# Reading a nanobody interface on an archaeal DNA-binding protein

A tryptophan followed by three asparagines in a row marks one edge of this site on an archaeal DNA-binding protein. The rest is mostly a surface of strands, mixing charged, polar and small hydrophobic side chains.

Target sequence: MDISDITKDSESVSVSAHVVEVGEPRTINTKFGPRDVADAVIEDKTGRINLTLWQEKIDEVKNAKKVEIENAYVREWNNNLSLNFSKNSTLKCVNDGEDEKETTE

Starting nanobody: QVQLVESGGGLVQVGGSLRLSCVVSGSFFSVNAVGWYRQAPGKRREMVADISSGGSTNYAGSVKGRFTISRDNAKKTSYLQMNNVKPEDTGVYYCRLENFGGYWGQGTQVTVSS

Folding the sequences together gives this model.
């Protein structure tokens, strides 16, 4: 779906987007103990949205040019929307030069 | 790293006007709300105003009708226009990026003199 279609009521969001920026990681205390978290911004042709990254996903997305996300959920915070991963979510990262699909001439 | 830098504070006379600015580095500004907060000596930090990424505003009752929050996404800047200032507006003013973890500026002092 397009980023511009995402609302606070969206369920099971799937997007393909470019990674614009991954912020500095920080450690916060959660009910499951200390966890690393970073904010990121992703973009498609329709808009930009926040993406919250936990633990190993921080470095995976930081090193990627594009992400393909399936079954993310939306979290609203002071009218900010952020995509978040659940146990049912998938993340595929695409590096530079991996989207070559040129037809032969 | 996200950094927020407030400016425009200073001395202002009762009934006067002052405009504060908050410049946000990086790419997070356009997708997040910005809040302005203040802290008077001996008091807790309190919300003054916020503005969503889409431009919707909220104000504390004590400043409604006197202060105006705005944003310029191209300049990654939020403004707080303070009009008809009162002695109780004295304090350190902070901007905050209202994302999940929250990022704060260093603050700018506003002093209202009689």
């Amino acid at each position: 779906m397009d980023i511009s279609d995402i609302t606070k009521d969206s369920e099971s969001v799937s997007v393909s987007a470019h990674v614009v920026e991954v912020g500095e990681p920080r450690t916060i205390n959660t009910k499951f103990g200390p966890r690393d978290v970073a904010d990121a911004v992703i973009e498609d042709k329709t808009g930009r949205i926040n993406l919250t990254l936990w633990q190993e996903k921080i470095d995976e997305v930081k090193n990627a040019k594009k992400v393909e996300i399936e079954n993310a959920y939306v979290r609203e915070w002071n009218n900010n929307l952020s995509l978040n991963f659940s146990k049912n979510s998938t993340l595929k990262c695409v590096n530079d030069g991996e989207d070559e699909k040129e037809t032969t001439e | 790293q996200v950094q927020l830098v407030e400016s425009g504070g200073g001395l202002v006379q009762v009934g006067g006007s002052l405009r504060l600015s908050c410049v946000v580095s990086g790419s997070f500004f356009s997708v997040n709300a910005v809040g302005w907060y203040r802290q008077a000596p001996g008091k807790r930090r309190e919300m003054v105003a916020d503005i969503s990424s889409g431009g919707s505003t909220n104000y504390a009752g004590s400043v409604k009708g006197r202060f105006t929050i705005s944003r310029d996404n191209a300049k990654k800047t939020s403004y707080l226009q303070m009009n008809n200032v009162k002695p109780e507006d004295t304090g350190v003013y902070y901007c905050r990026l209202e994302n999940f973890g929250g990022y704060w500026g260093q603050g700018t002092q506003v002093t209202v003199s009689s």

Numbering is sequential along each chain and follows no antibody scheme. Every structure and outcome here was predicted by a model, and none was tested at the bench. Each variant was built on the baseline, the best design up to that point, and compared with it. All replacements were in the binder's three binding loops, CDR1 to CDR3.

## 1. Positions 26 and 99

The first variant had tyrosine in place of Gly26 in CDR1 and tryptophan in place of Asn99 in CDR3. The glycine had grazed the target's Glu21, and the asparagine had hydrogen-bonded to its Asp39. The pair rendered the binder far less potent in predicted binding, with no reliable pose. Either large ring may have been hard to accommodate.

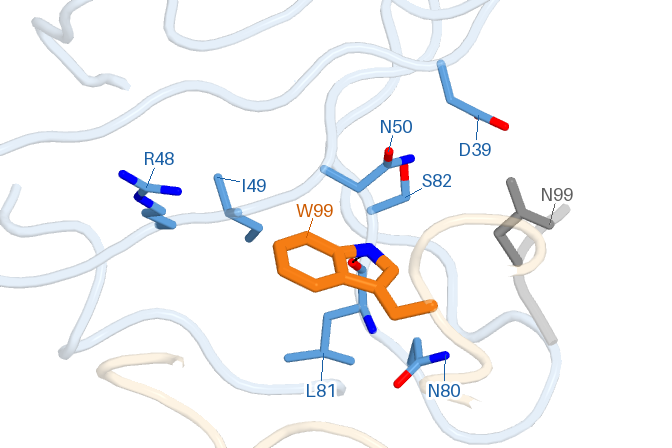
Tryptophan in place of Asn99 near the target's Asp39 and Asn50, with the old side chain gray, the new one orange and target residues blue. Throughout, dashed lines are the polar contacts of just the one model drawn; only those that persist from model to model count as bonds in the text.

## 2. Position 26

This variant had only histidine in place of Gly26, beside the target's Glu21. When it was modeled, the complex was greatly destabilized and had no dependable arrangement. The glycine's faint contact did not explain so large an effect.

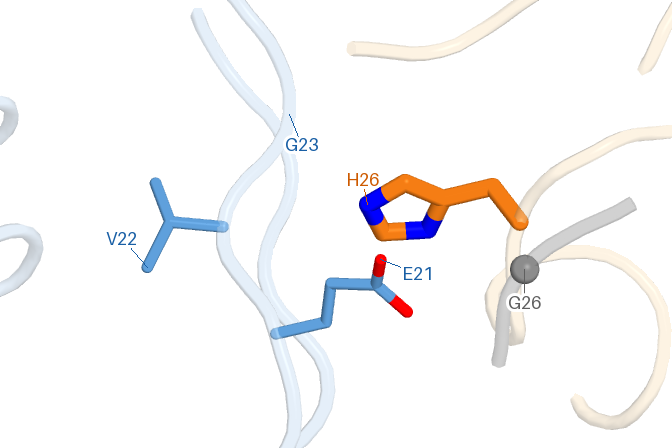
Histidine in place of Gly26, with the target's Glu21, Val22 and Gly23.

## 3. Positions 28, 54, 56 and 100

Leucine went in place of both Phe28 and Phe100, with lysine in place of Gly54 and histidine in place of Ser56 in CDR2. Phe28 had lain against the target's Glu21, Gly23, Asp39, Ala40 and Val41, and Phe100 against its Ile28, Val37, Trp54, Arg75 and Trp77. Neither CDR2 residue had made steady contact.

This binder was predicted to bind more tightly and became the baseline. Leu28 still covered the target's Asp39, Ala40 and Val41, and Leu100 its Ile28 and both tryptophans. The leucines added backbone hydrogen bonds to the target's Glu21 and Arg26, respectively. His56 brushed the target's Asn79, while Lys54 stayed free. Smaller hydrophobic side chains may have let the loops settle closer, though no single replacement could be credited.

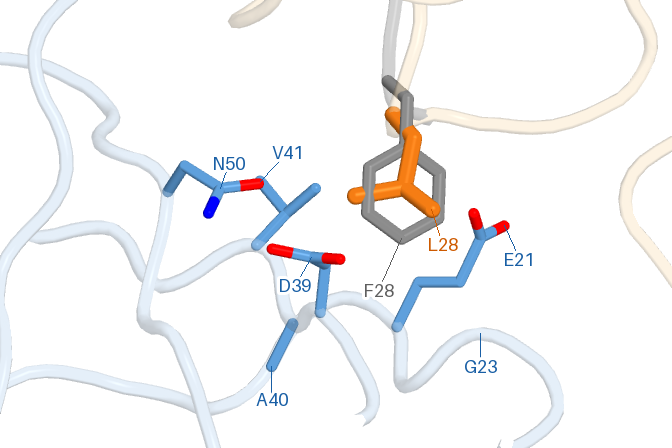
Leucine in place of Phe28, with the target's Glu21, Asp39, Ala40 and Val41.

## 4. Position 28

Next came arginine in place of Leu28, which had rested on the target's Asp39, Ala40 and Val41. It made the binder much less potent in the model, and no credible pose emerged. Despite the nearby acids, a long, charged side chain probably suited this partly hydrophobic patch poorly.

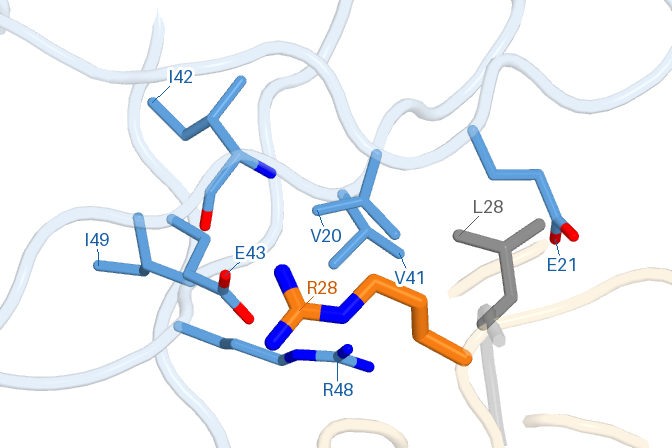
Arginine in place of Leu28, laid onto the earlier pose beside the target's Glu21, Val41 and Arg48.

## 5. Positions 53 and 102

Aspartate went in place of Ser53, which had hydrogen-bonded to the target's Asn80, and serine in place of Gly102, which had skimmed its Arg26. The modeled complex was strongly destabilized, leaving the pose uncertain. A charge against the asparagine or lost flexibility in CDR3 could have been responsible.

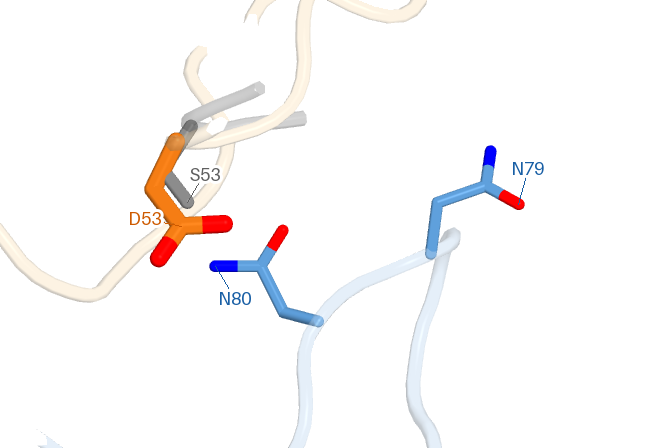
Aspartate in place of Ser53, with the target's Asn79 and Asn80.

## 6. Positions 50, 53, 56 and 100

This variant had asparagine in place of Asp50, histidine in place of Ser53, phenylalanine in place of His56 and serine in place of Leu100. The first three had met the target's Asn78, Asn80 and Asn79, respectively, and the leucine its Arg26, Ile28, Trp54 and Trp77.

Predicted binding was looser. His53 still hydrogen-bonded to the target's Asn80 and Phe56 lay on its Asn79, but binder position 50 lost its bond to Asn78. Ser100 traded all the leucine's contacts for a hydrogen bond to the target's Thr52, plausibly a poor exchange for hydrophobic packing.

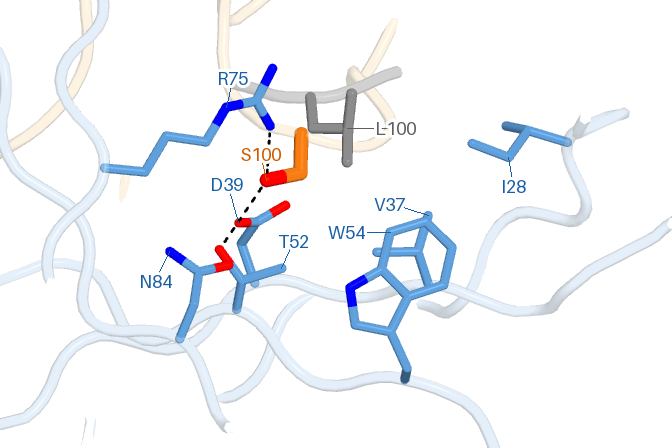
Serine in place of Leu100, with the target's Ile28, Thr52 and Trp54.

## 7. Positions 52 and 100

Isoleucine went in place of Ser52, which had pressed on the target's Asn79, and glutamate in place of Leu100, which had sat against its isoleucine and tryptophans. Together they left the binder far less potent by prediction, without a trustworthy pose. Burying a carboxylate in that hydrophobic cluster would likely be costly, although Ile52 may also have crowded CDR2.

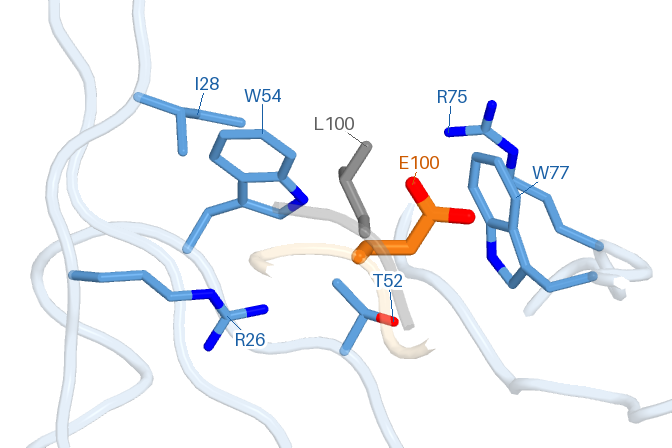
Glutamate in place of Leu100, laid onto the earlier pose near the target's Ile28, Trp54 and Trp77.

## 8. Positions 30, 56, 98 and 101

The replacements were glycine in place of Ser30, serine in place of His56, aspartate in place of Glu98 and proline in place of Gly101. Ser30 had hydrogen-bonded to the target's Arg48, and Glu98 had leaned on its Asn78. His56 had lightly touched the target's Asn79, and Gly101 its Arg26 and Ile28.

When these were modeled, the complex was destabilized. Gly30 lost contact, Asp98 bonded to the target's Asn78, and Pro101 packed against its Arg26. The binder's Leu100 and Tyr103 both lost hydrogen bonds to that arginine, perhaps because proline constrained the loop.

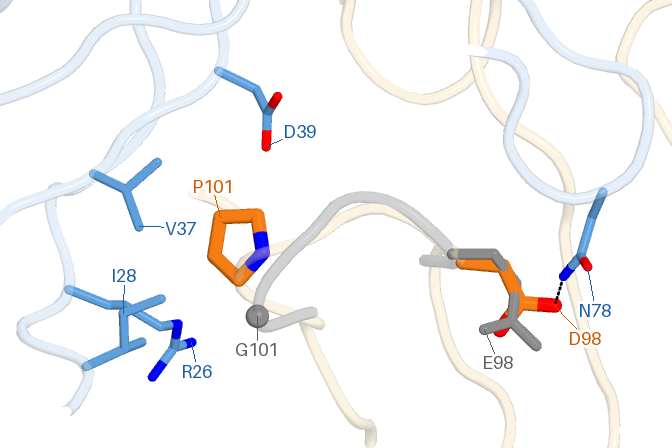
Aspartate in place of Glu98 and proline in place of Gly101, with the target's Arg26 and Asn78.

## 9. Position 98

Here the sole replacement was glycine in place of Glu98, the neighbor of the target's Asn78. The binder was predicted to bind far more tightly and became the baseline. Gly98 made no steady contact, but the binder's Asn99 left the target's Asp39, formed a backbone hydrogen bond to its Arg26 and packed on its Trp77. Removing the acidic side chain apparently let CDR3 find a better fit.

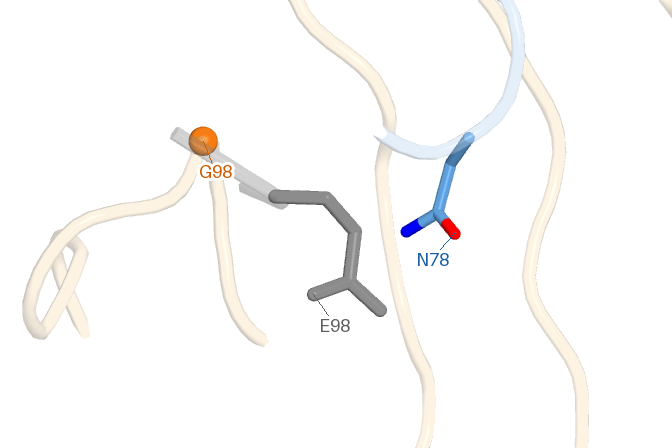
Glycine in place of Glu98, with the target's Asn78.

## 10. Position 31

Isoleucine went in place of Val31, which had nestled among the target's Val41, Arg48, Ile49 and Asn50, its backbone bonded to Asn80. This rendered the binder less potent in predicted binding. The same contacts persisted, so they offered no explanation, though the space may have been too snug for another carbon.

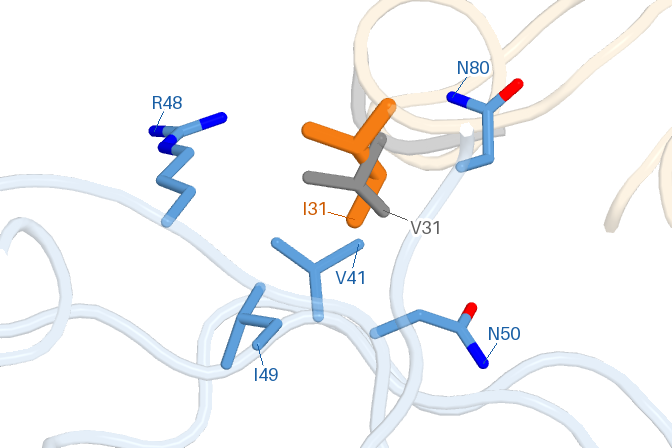
Isoleucine in place of Val31, with the target's Val41, Arg48, Ile49 and Asn50.

## 11. Positions 26 and 58

This variant had histidine in place of Gly26, at the edge of the target's Glu21, and glutamate in place of Asn58, which had no steady partner. The modeled complex was essentially unaffected, and the baseline stood. His26 packed on the target's Glu21, the binder's Ser27 regained a hydrogen bond to it, and Glu58 grazed the target's Asn78. Compared with variant 2, this suggested that histidine's effect depended on the surrounding sequence.

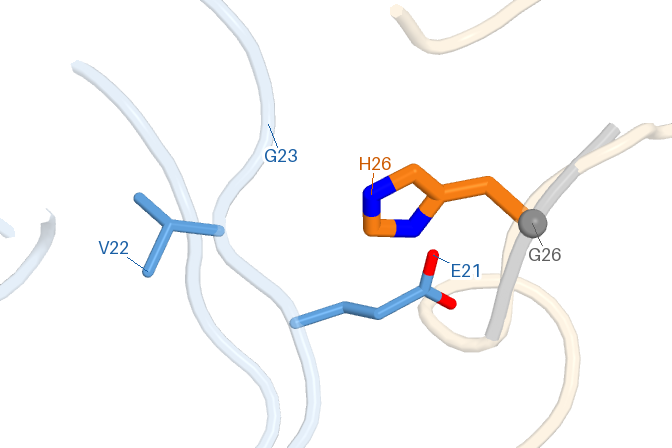
Histidine in place of Gly26, beside the target's Glu21 and Gly23.

## 12. Positions 27 and 28

Aspartate went in place of Ser27, which had held the target's Glu21, and isoleucine in place of Leu28, on its Asp39, Ala40 and Val41. The binder was expected to bind more loosely. Asp27 reached the target's Val20 and formed a salt bridge with its Arg48, but also sat close to the negative Glu21. Ile28 gained the target's Glu21 and lost its Ala40. Repulsion or altered packing may have outweighed the salt bridge.

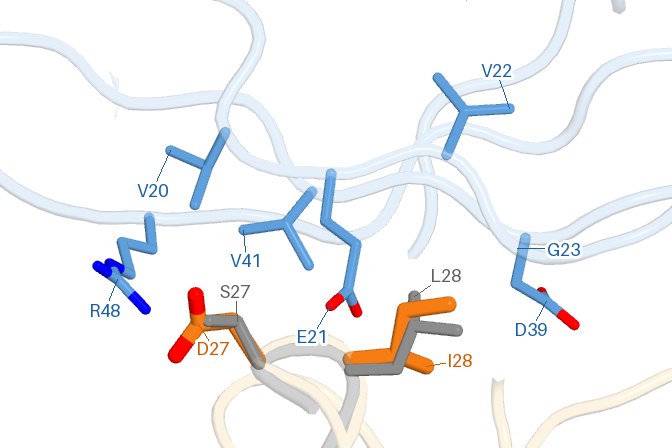
Aspartate in place of Ser27 and isoleucine in place of Leu28, with the target's Glu21, Val41 and Arg48.

## 13. Positions 32 and 53

Threonine went in place of Asn32 and glutamine in place of Ser53, residues that had hydrogen-bonded to the target's Asn50 and Asn80, respectively. Predicted potency fell. Gln53 preserved its bonds, whereas Thr32 merely brushed the target's Asn80, perhaps being too short to reach Asn50. The binder's Val2 also came away from the target's Glu24, and Leu28 from its Ala40.

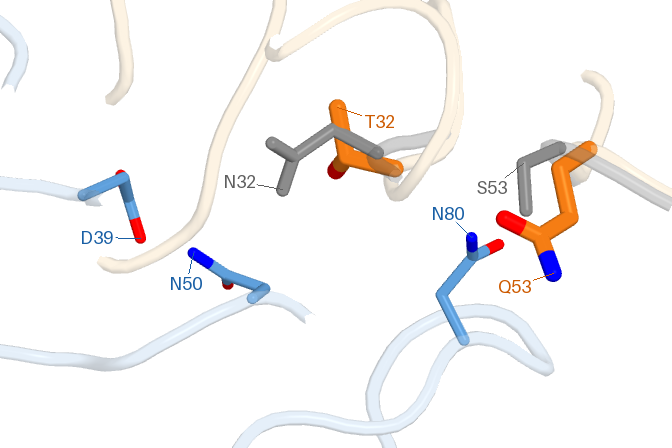
Threonine in place of Asn32 and glutamine in place of Ser53, with the target's Asn50 and Asn80.

## 14. Positions 26 and 30

This variant combined histidine in place of Gly26, next to the target's Glu21, with glycine in place of Ser30, a hydrogen-bond partner of its Arg48. When they were modeled, the complex was stabilized, and both replacements were carried forward. His26 and Ser27 engaged the target's Glu21 as in variant 11, while Gly30 lost contact and Val31 left the target's Val41. Glycine may have helped CDR1 accommodate the histidine, but neither was tried alone on this baseline.

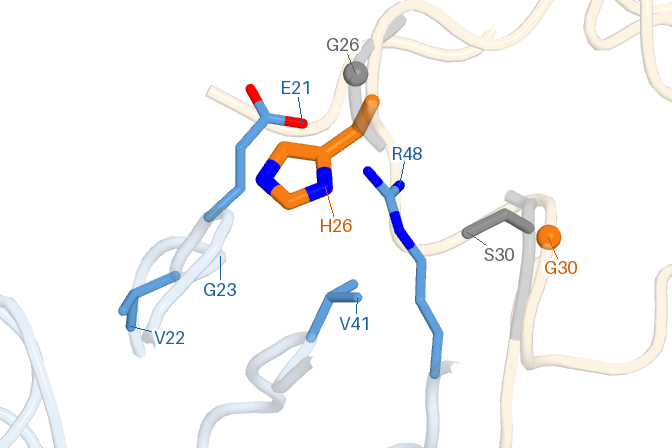
Histidine in place of Gly26 and glycine in place of Ser30, with the target's Glu21 and Arg48.

## 15. Positions 28, 100, 102 and 103

Lysine went in place of both Leu28 and Tyr103, isoleucine in place of Leu100 and tyrosine in place of Gly102. The leucines had covered their hydrophobic patches, and the glycine had skimmed the target's Arg26. Tyr103 had lain across the target's Gly23, Glu24, Arg26 and Asp39, hydrogen-bonding to the last three.

Predicted binding was far looser, with no convincing pose. Lys28 echoed the earlier arginine, and Lys103 removed a well-connected ring, but the causes could not be separated.

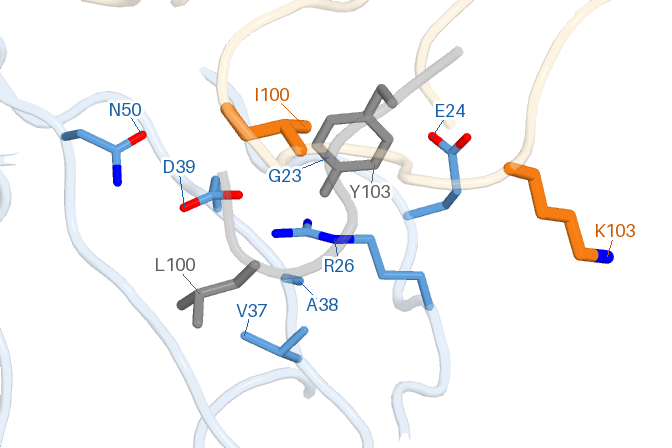
Isoleucine in place of Leu100 and lysine in place of Tyr103, laid onto the earlier pose near the target's Glu24, Arg26 and Asp39.

## 16. Position 31

Isoleucine was again tried in place of Val31, which now touched the target's Arg48, Ile49, Asn50 and Asn80. It rendered the binder much less potent in the model. Ile31 added the target's Val41 and Gly102 gained a backbone bond to its Arg26, but Ser52 came off its Asn79. These shifts hardly explained the size of the loss, though crowding again seemed possible.

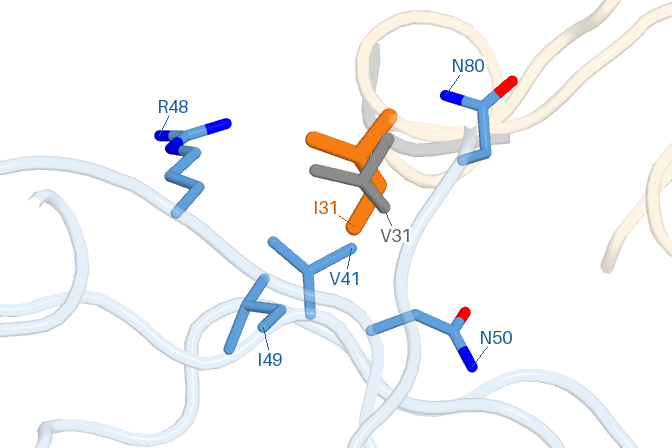
Isoleucine in place of Val31, with the target's Val41, Asn50 and Asn80.

## 17. Positions 26, 27, 99 and 103

This variant had isoleucine in place of His26, phenylalanine in place of Ser27, leucine in place of Asn99 and glutamate in place of Tyr103. The first two had engaged the target's Glu21, Asn99 its Arg26 and Trp77, and Tyr103 the surface around its Glu24 and Asp39.

The modeled complex was severely destabilized and could not be placed reliably. Stripping polar partners from the target's Glu21 and bringing another acid toward its Glu24 and Asp39 were both plausible causes.

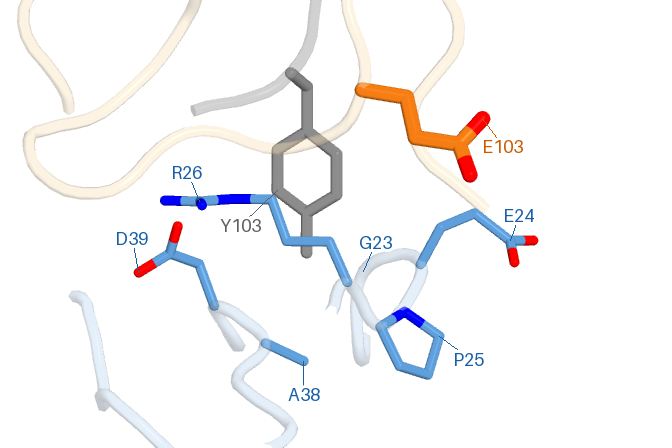
Glutamate in place of Tyr103, with the target's Glu24, Arg26 and Asp39.

## What this target wants from a binder

The best design was variant 14, which also carried the replacements from variants 3 and 9. It had a confidently modeled interface and was predicted to bind far better than the starting nanobody.

Final nanobody: QVQLVESGGGLVQVGGSLRLSCVVSHSLFGVNAVGWYRQAPGKRREMVADISSKGHTNYAGSVKGRFTISRDNAKKTSYLQMNNVKPEDTGVYYCRLGNLGGYWGQGTQVTVSS

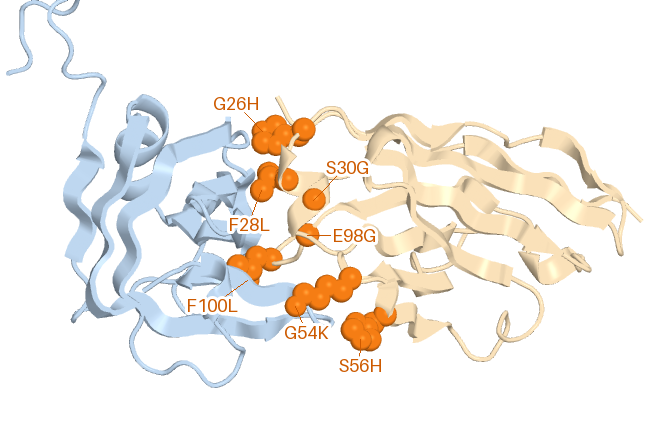
The final complex, with the target pale blue, the binder pale orange and side chains that differ from the start as orange spheres.

The predictions favored moderately sized hydrophobic side chains at three binder positions: Leu28 over the target's Ala40 and Val41, Val31 against its Arg48 to Asn50, and Leu100 on its Ile28 and Trp54. Polar partners surrounded them. His26 and Ser27 met the target's Glu21, Asn32 its Asn50, and Asp50, Ser52, Ser53 and His56 its three consecutive asparagines. Tyr103 supplied both a ring and hydrogen bonds around the target's Glu24, Arg26 and Asp39.

The clearest predicted gain from one replacement came from glycine at binder position 98, which made no steady contact itself. Glycine at 30 was favored together with His26.

Single replacements argued against arginine at 28 and isoleucine at 31. Combined replacements argued, less firmly, against polar or charged residues at 100, an acid at 27, proline at 101 and losing Tyr103. Throughout, the predictions appeared to reward the fit of whole loops more than any one added contact.